Engineer: The target is a DUF5675 domain-containing protein from Bacteria.
Target sequence: MKKMIIKRIEEIKDATIGVFSIFDELGDELLTGYTLEPEGPDTTVSNQDKRIPQGRYNAVWSYSPKFKRKLPLLFNEAVSKDRRILIHQGRYGSDTSGCIIIGSDLGKNGIFNSIKKFKEFLEVVKFDDFIVEIDNAGAI
Starting binder: QRYIFKLNEIKQLDTVDRVEEARKKLGYEDVNFDADVDGNYFIEVESEEEGKEILEKLKKLYQ

This is the structural model for those sequences.
């Protein structure tokens, strides 16, 4: 099972910037990029405009009417599927649920080339289930 | 100095897959085609003239 590791490295106004890597089952790095999530502190509570807690998540595929496609849905024992934490494309901030935006580059207040990175991500994970590990690097 | 041109008037450009297909078909390898969290698509360029040209070519592709 592939593993996505997200290291949250910086808070900016209303957002958390991270870096991600995806590893195959042998531990070889397949893809890297940037993440954008809501600001801290970590919370299990929905609709607080806050990021999900650091830790280990299962990622399964769920249809999103908003995006008209299947997207990864994150959950664990503390954060249920009902919170609807998705990985998807975007530019600024995140929704009130705490979704994770991925992109190729960082800008002043957002993430750039999100569509390109999302397509690369889909080619790597191929709609298989995977593991997401989220780490608050340092005192973030 | 970035200029944003929204793509929402082009009804066919309503998914990541369709936007990426159009970008590749027209050869815009170095142009940022992107989306917001609400699934709205746009292009981002350093020149207003470039953005207008790209938007016109996209409209012509789906006329």
């Amino acid at each position: 099972m592939k593993k996505m590791i997200i290291k949250r490295i910086e808070e900016i106004k209303d957002a958390t910037i991270g870096v991600f890597s995806i590893f195959d089952e042998l531990g070889d790095e397949l893809l890297t990029g940037y993440t954008l999530e809501p600001e801290g502190p970590d919370t299990t509570v929905s609709n607080q405009d806050k990021r999900i807690p650091q830790g280990r998540y299962n990622a399964v595929w769920s249809y999103s009417p908003k995006f008209k496609r299947k997207l990864p849905l994150l959950f664990n024992e503390a954060v249920s599927k009902d919170r609807r934490i998705l990985i998807h494309q975007g530019r600024y901030g995140s929704d009130t649920s705490g979704c994770i935006i991925i992109g190729s580059d960082l800008g002043k207040n957002g993430i750039f080339n999100s569509i390109k990175k999302f397509k690369e991500f889909l080619e790597v994970v191929k709609f298989d289930d995977f593991i997401v590990e989220i780490d608050n690097a340092g005192a973030i | 100095q970035r200029y944003i041109f929204k793509l929402n008037e082009i009804k066919q450009l309503d998914t990541v897959d369709r936007v990426e297909e159009a970008r590749k078909k027209l050869g815009y390898e170095d142009v940022n085609f992107d989306a917001d969290v609400d699934g709205n698509y746009f292009i981002e360029v350093e020149s207003e003239e470039e953005g207008k040209e790209i938007l016109e070519k996209l409209k012509k592709l789906y006329q």
Structures and outcomes here are all computed, none measured, so any effect on binding is a prediction. The first variant is A35S, on the binder's second strand. What does A35 do beforehand?

Analyst: A35 pairs backbone to backbone with the target's R91, and its small side chain packs against the target's I115. With serine there, the modelled interface improves, and S35 becomes part of the reference. The backbone pairing with R91 stays, while the packing on I115 is no longer seen. Those contacts alone don't explain the gain.

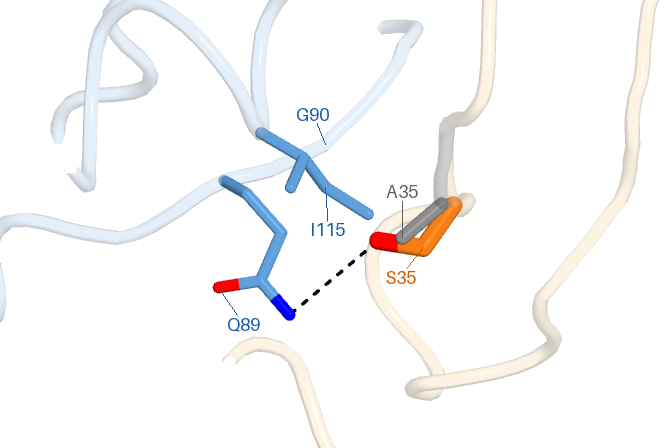
Close-up of A35S, with the old side chain in gray, the new one in orange and the target's Q89, G90 and I115 in blue. These views use one predicted model apiece and draw its polar contacts as dashes; the discussion ignores those that don't recur across predictions.

Engineer: Next come two swaps together, V16E and S35F. V16 sits on the binder's first helix.

Analyst: In the reference, V16 packs on the target's Q89, I115 and the K119 side chain, and S35 holds the backbone pairing with R91. The pair is predicted to impair binding severely, so the reference keeps V16 and S35. The model settles on no trustworthy pose, which leaves no new contacts to read. One swap puts a charge where a greasy side chain sat, and the other puts a large ring in place of a small residue. Either could be to blame, and this variant can't separate them.

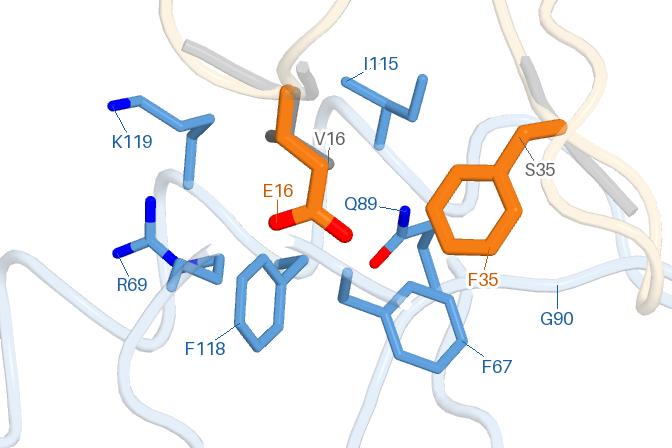
Close-up of V16E and S35F laid onto the earlier design's pose, with the target's F67, R69, Q89, G90, I115, F118 and K119.

Engineer: What about V16F alone? That stays hydrophobic but is much bigger.

Analyst: The valine's neighbors are the same: the target's Q89, I115 and K119. Phenylalanine is computed to be highly unfavorable here, and V16 stays. Again the predicted pose is too uncertain to list contacts. Since the greasy character is kept, size is the likelier problem.

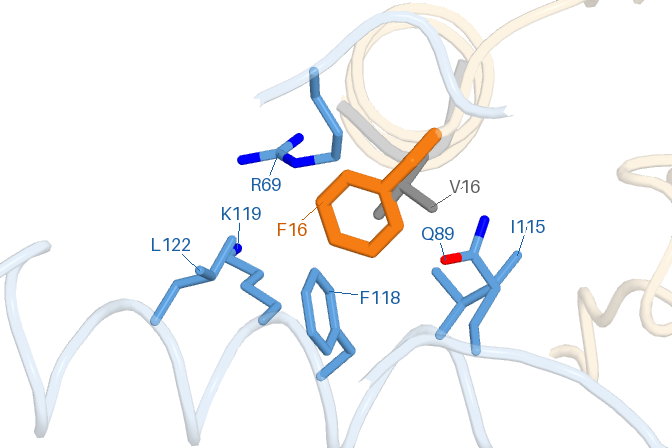
Close-up of V16F, with the target's R69, Q89, I115, F118, K119 and L122.

Engineer: Now R23F on the first helix together with V37E in the loop after the second strand.

Analyst: R23 has no steady contact with the target. V37 packs on the target's H88, D95, T96 and I101, and its backbone hydrogen-bonds to K66. Predicted affinity rises with this pair, and both swaps are carried forward.

F23 still finds no steady contact. E37, however, hydrogen-bonds through its side chain to the target's backbone at R91, Y92 and G93, and packs on H88, G90, Y92, G93 and I101. Elsewhere, the binder's E20 gains a salt bridge with K119, while D17 loses its own with R69. The contacts point to E37, probably because its charged, polar side chain can bond with exposed backbone where valine's cannot. Still, the two swaps are not tested apart.

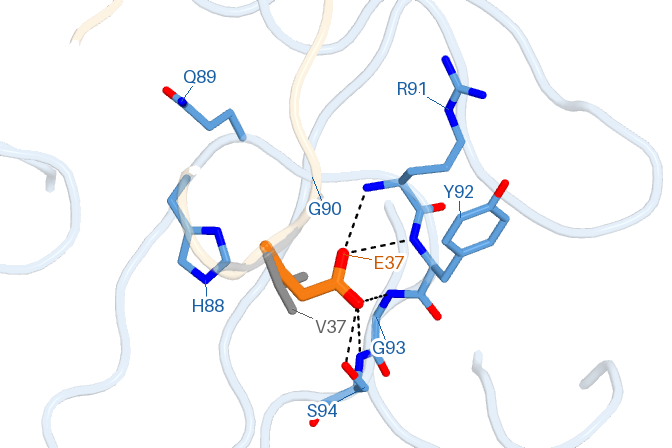
Close-up of V37E, with the target's H88, Q89, G90, R91, Y92, G93 and S94.

Engineer: With F23 and E37 in the reference, the next variant joins F33Y on the second strand to G39A on the third.

Analyst: F33 packs on the target's I115, and G39 only grazes F67. Together the swaps are predicted to boost binding by a wide margin, so Y33 and A39 enter the reference. Y33 still packs on I115, and A39 now packs on F67. The binder's D36 also comes to rest on Y92, and E37 reaches T96. Alanine's extra methyl plausibly accounts for the F67 contact, but the share each swap has in the gain is unknown.

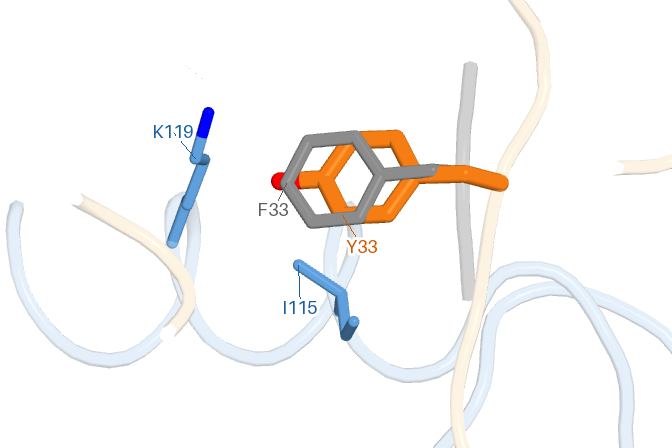
Close-up of F33Y, with the target's I115 and K119.

Engineer: Consider Y33F with S35A, which returns both positions to their starting residues.

Analyst: Y33 packs on I115. By now S35 hydrogen-bonds to the target's Q89 as well as pairing with R91 through its backbone. The modelled interface deteriorates, and Y33 and S35 stay. F33 keeps the I115 packing, while A35 packs on Q89 and I115 but loses both of serine's hydrogen bonds. E37 shifts too: it gains bonds to the backbone of S94 and, through its own backbone, to K66, but leaves H88. Alanine has no polar group to offer Q89, which may be part of the cost, though the two swaps can't be told apart.

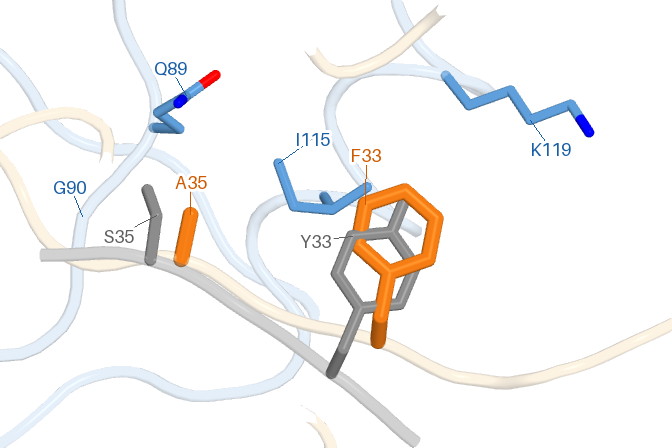
Close-up of S35A and Y33F, with the target's Q89, G90, I115 and K119.

Engineer: If a polar group matters at 35, what does a longer one do? The variant is S35Q.

Analyst: The serine's bonds to Q89 and R91 are what is at stake. Glutamine is predicted to diminish binding, so S35 remains. Q35 packs on the target's F67, Q89 and I115, but its backbone now pairs with G90 instead of R91. Around it, T15 leaves K68, D36 leaves Y92 and E37 leaves H88. More contact at the site itself does not help; the larger side chain probably disturbs its neighbors.

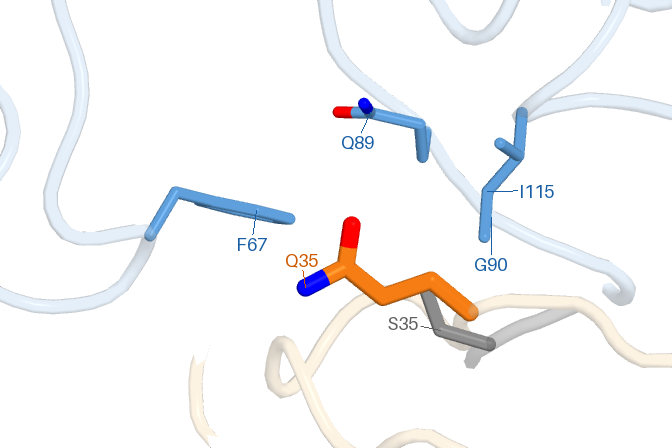
Close-up of S35Q, with the target's F67, Q89, G90 and I115.

Engineer: Back to position 33, with Y33R.

Analyst: Y33 lies against the target's I115. Arginine there is computed to be strongly unfavorable, and the tyrosine stays. No reliable pose emerges. A positive charge suits neither greasy I115 nor a site that already holds lysines such as K119.

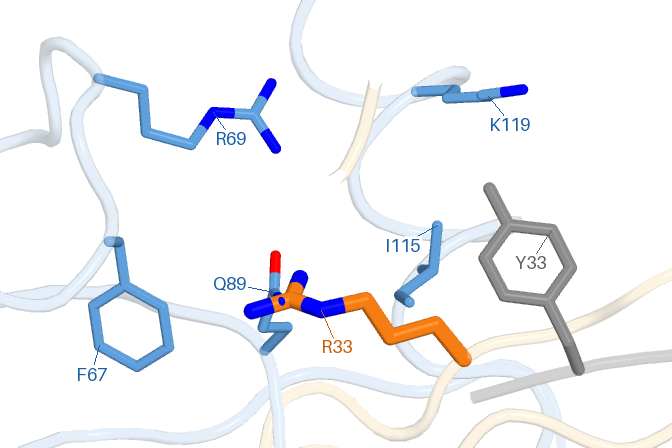
Close-up of Y33R laid onto the earlier design's pose, with the target's F67, R69, Q89, I115 and K119.

Engineer: F42Y adds just one hydroxyl to a ring on the third strand. What is that ring doing?

Analyst: F42 packs on the side chain of the target's R91. With tyrosine, predicted affinity falls steeply, and F42 is kept. Y42 does hydrogen-bond to R91, but other contacts go: D34's salt bridge with R91, S35's backbone pairing with R91 and D36's packing on Y92. The binder's R18 also ends up near K68, like charge beside like. The new hydroxyl seems to compete for R91 at the expense of better contacts.

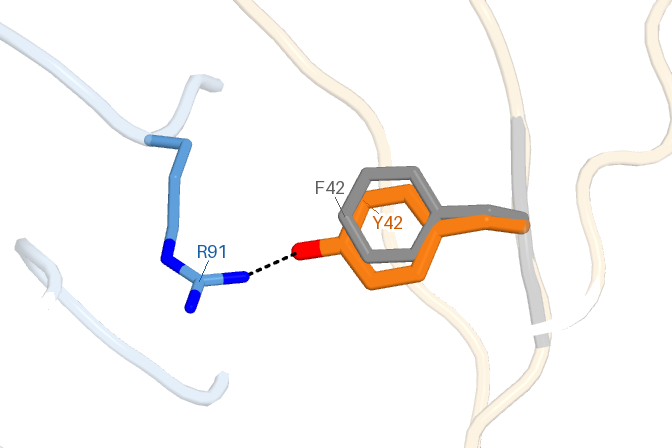
Close-up of F42Y, with the target's R91.

Engineer: And F42L, which is greasy but not aromatic?

Analyst: The residue replaced is the same ring on R91. Leucine is predicted to impair binding, so the reference is unchanged. L42 still packs on R91, yet S35 loses its backbone pairing there, E37 leaves H88 and G93, and R18 again sits near K68. A flat aromatic ring likely suits the arginine better than a branched aliphatic chain.

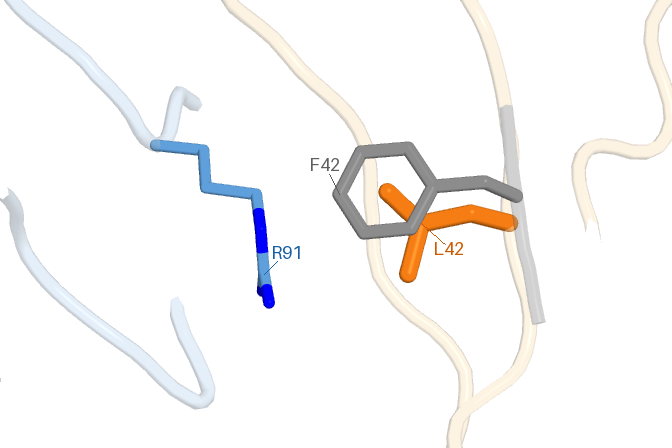
Close-up of F42L, with the target's R91.

Engineer: Next, two acids change at once: E20S on the first helix and D38Q in the loop.

Analyst: Each acid forms a salt bridge with a target lysine, E20 with K119 and D38 with K66. Losing both is predicted to harm binding badly, and both acids stay. S20 and Q38 make only glancing contact with the target, and S35 and E37 lose contacts as well. Neutral side chains can't replace the attraction between opposite charges, though which loss weighs more is open.

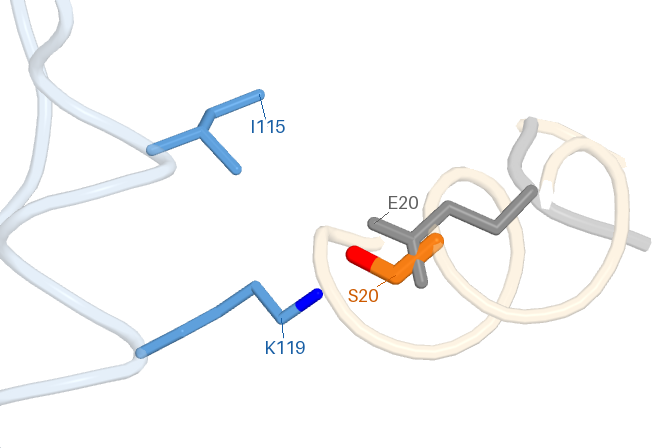
Close-up of E20S, with the target's I115 and K119.

Engineer: Then Y28L, in a loop, with A39V on the third strand.

Analyst: Y28 has no steady contact with the target, while A39 packs on F67. The modelled interface gets worse, so Y28 and A39 stand. L28 is equally idle. V39 packs on both K66 and F67, but S35 loses its backbone pairing with R91, and E37 leaves H88 and G90. Valine's extra bulk may push the neighboring strand and loop out of place, though Y28L can't be cleared of blame.

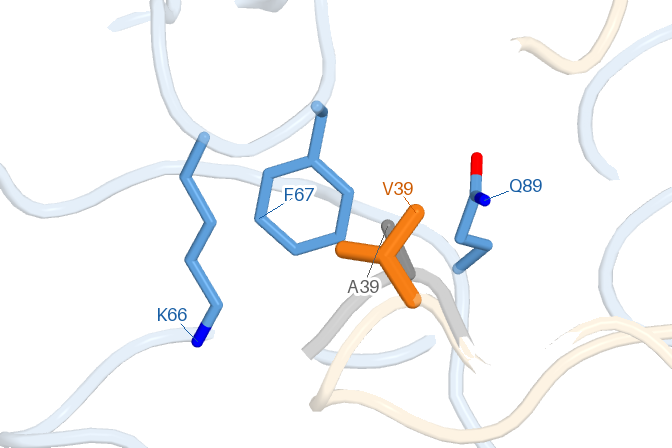
Close-up of A39V, with the target's K66, F67 and Q89.

Engineer: How does E37Y fare, given how much E37 touches?

Analyst: E37 packs on the target's H88, G90, Y92, G93, T96 and I101, and its side chain bonds to the backbone of R91, Y92 and G93. Tyrosine is computed to be very unfavorable, and E37 stays. The pose can't be trusted in detail. Tyrosine is bulkier and lacks the negative charge, so it is a poor stand-in for glutamate's set of bonds.

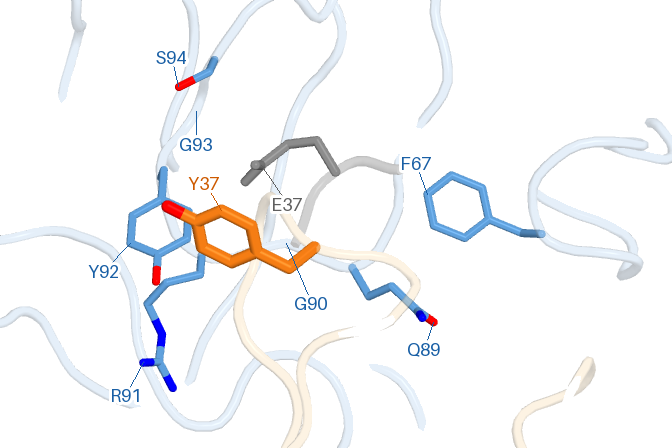
Close-up of E37Y laid onto the earlier design's pose, with the target's F67, Q89, G90, R91, Y92, G93 and S94.

Engineer: The next variant takes D34Q and F42Q together.

Analyst: Both touch R91. D34 forms a salt bridge with it, and also packs on the target's N113 and S114 and bonds to the backbone of N113, S114 and I115. F42 lays its ring on R91. The double swap is predicted to weaken binding drastically, and neither is kept. No dependable pose is found. One swap removes a charge opposite arginine and the other removes a ring, so the loss can't be divided between them.

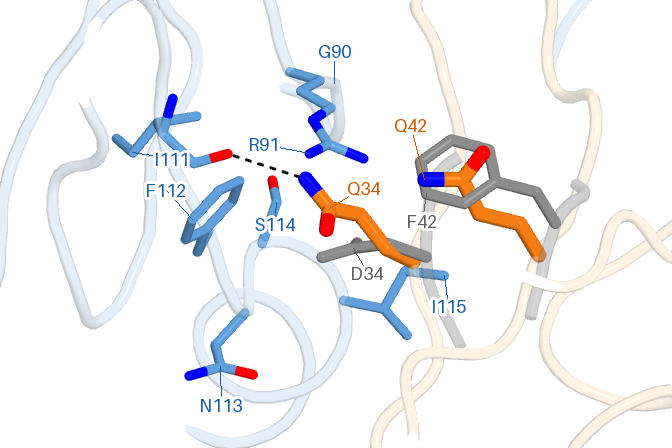
Close-up of D34Q and F42Q, with the target's G90, R91, I111, F112, N113, S114 and I115.

Engineer: What about Y33N?

Analyst: This again replaces the ring resting on the target's I115. The modelled interface deteriorates sharply, and Y33 remains. The new contacts can't be read with confidence. Asparagine is small and polar, so it probably offers I115 too little greasy surface.

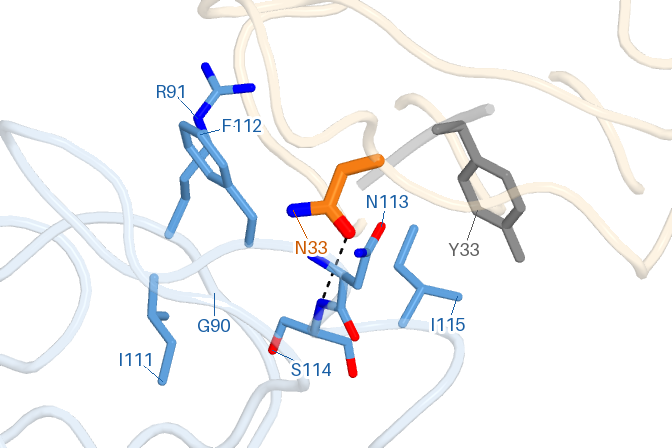
Close-up of Y33N, with the target's G90, R91, I111, F112, N113, S114 and I115.

Engineer: Now D36L on the second strand with E44T on the third.

Analyst: D36 packs on the target's Y92, and E44 forms a salt bridge with R91. Predicted affinity drops heavily, and both acids are retained. The model gives no pose worth interpreting. Threonine can't supply the charge that E44 offers R91, but the leucine may be just as much at fault.

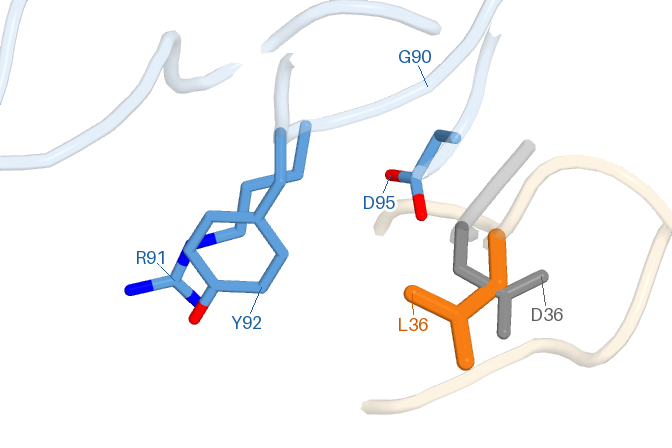
Close-up of D36L, with the target's G90, R91, Y92 and D95.

Engineer: And N32G, in the loop before the second strand?

Analyst: N32 makes only marginal contact with the target's N113. Even so, glycine is predicted to impair binding greatly, and N32 stays. With no firm pose, the contacts don't explain the size of the loss. Glycine's added backbone flexibility is one possible cause.

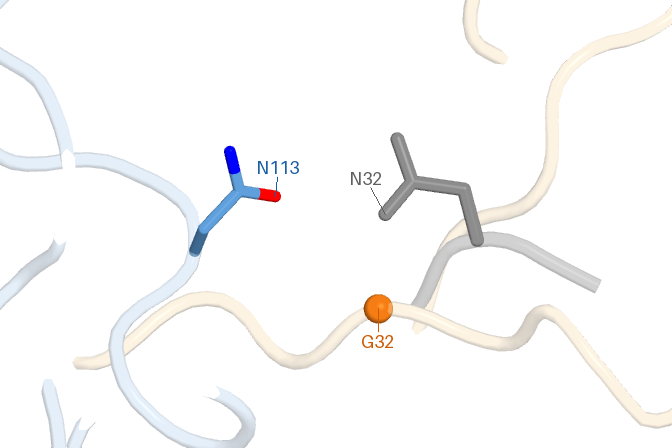
Close-up of N32G laid onto the earlier design's pose, with the target's N113.

Engineer: That is the last variant. Which design comes out best?

Analyst: The reference carrying R23F, F33Y, A35S, V37E and G39A, which is predicted to bind far better than the start.
Final design: QRYIFKLNEIKQLDTVDRVEEAFKKLGYEDVNYDSDEDANYFIEVESEEEGKEILEKLKKLYQ

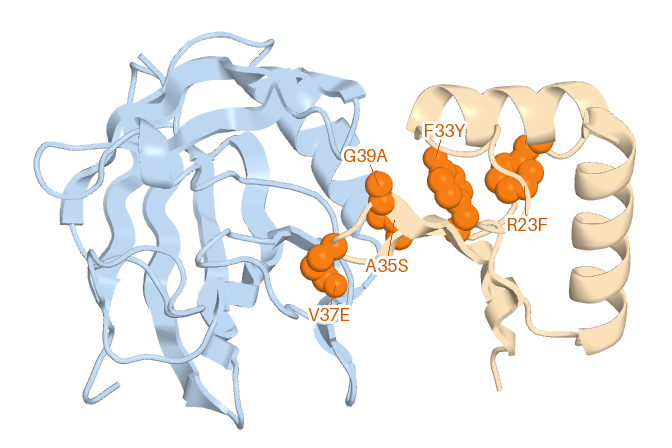
The whole final complex, with the target in pale blue, the binder in pale orange and the side chains that differ from the start as orange spheres.

Engineer: What, then, does this target want from a binder?

Analyst: Above all, acids facing its positive side chains. In the final model, D14 meets K68, E20 meets K119, D38 meets K66, and D34 and E44 meet R91. Variants that remove these acids fare badly, though always in pairs, and D14 is never tested.

The predictions favor glutamate at 37, where it bonds to the target's backbone from R91 to G93; tyrosine fails there on its own. At 42 they favor plain phenylalanine on R91, since both tyrosine and leucine lose ground.

Around I115, they favor an aromatic residue at 33 and a modest greasy one at 16. Arginine and asparagine fail at 33, and phenylalanine is too much at 16. Whether tyrosine truly beats phenylalanine at 33 is unsettled, because those swaps always come with others.

Position 35 does best with small, polar serine: alanine trails it at the outset, and glutamine is worse. Alanine looks suitable at 39, with valine doubtful. N32 is best left alone, for reasons the contacts don't show.

What to avoid is extra bulk at 16 and 35, positive charge near I115, and neutral replacements for the acids. A swap that adds contact at its own site can still cost more among its neighbors.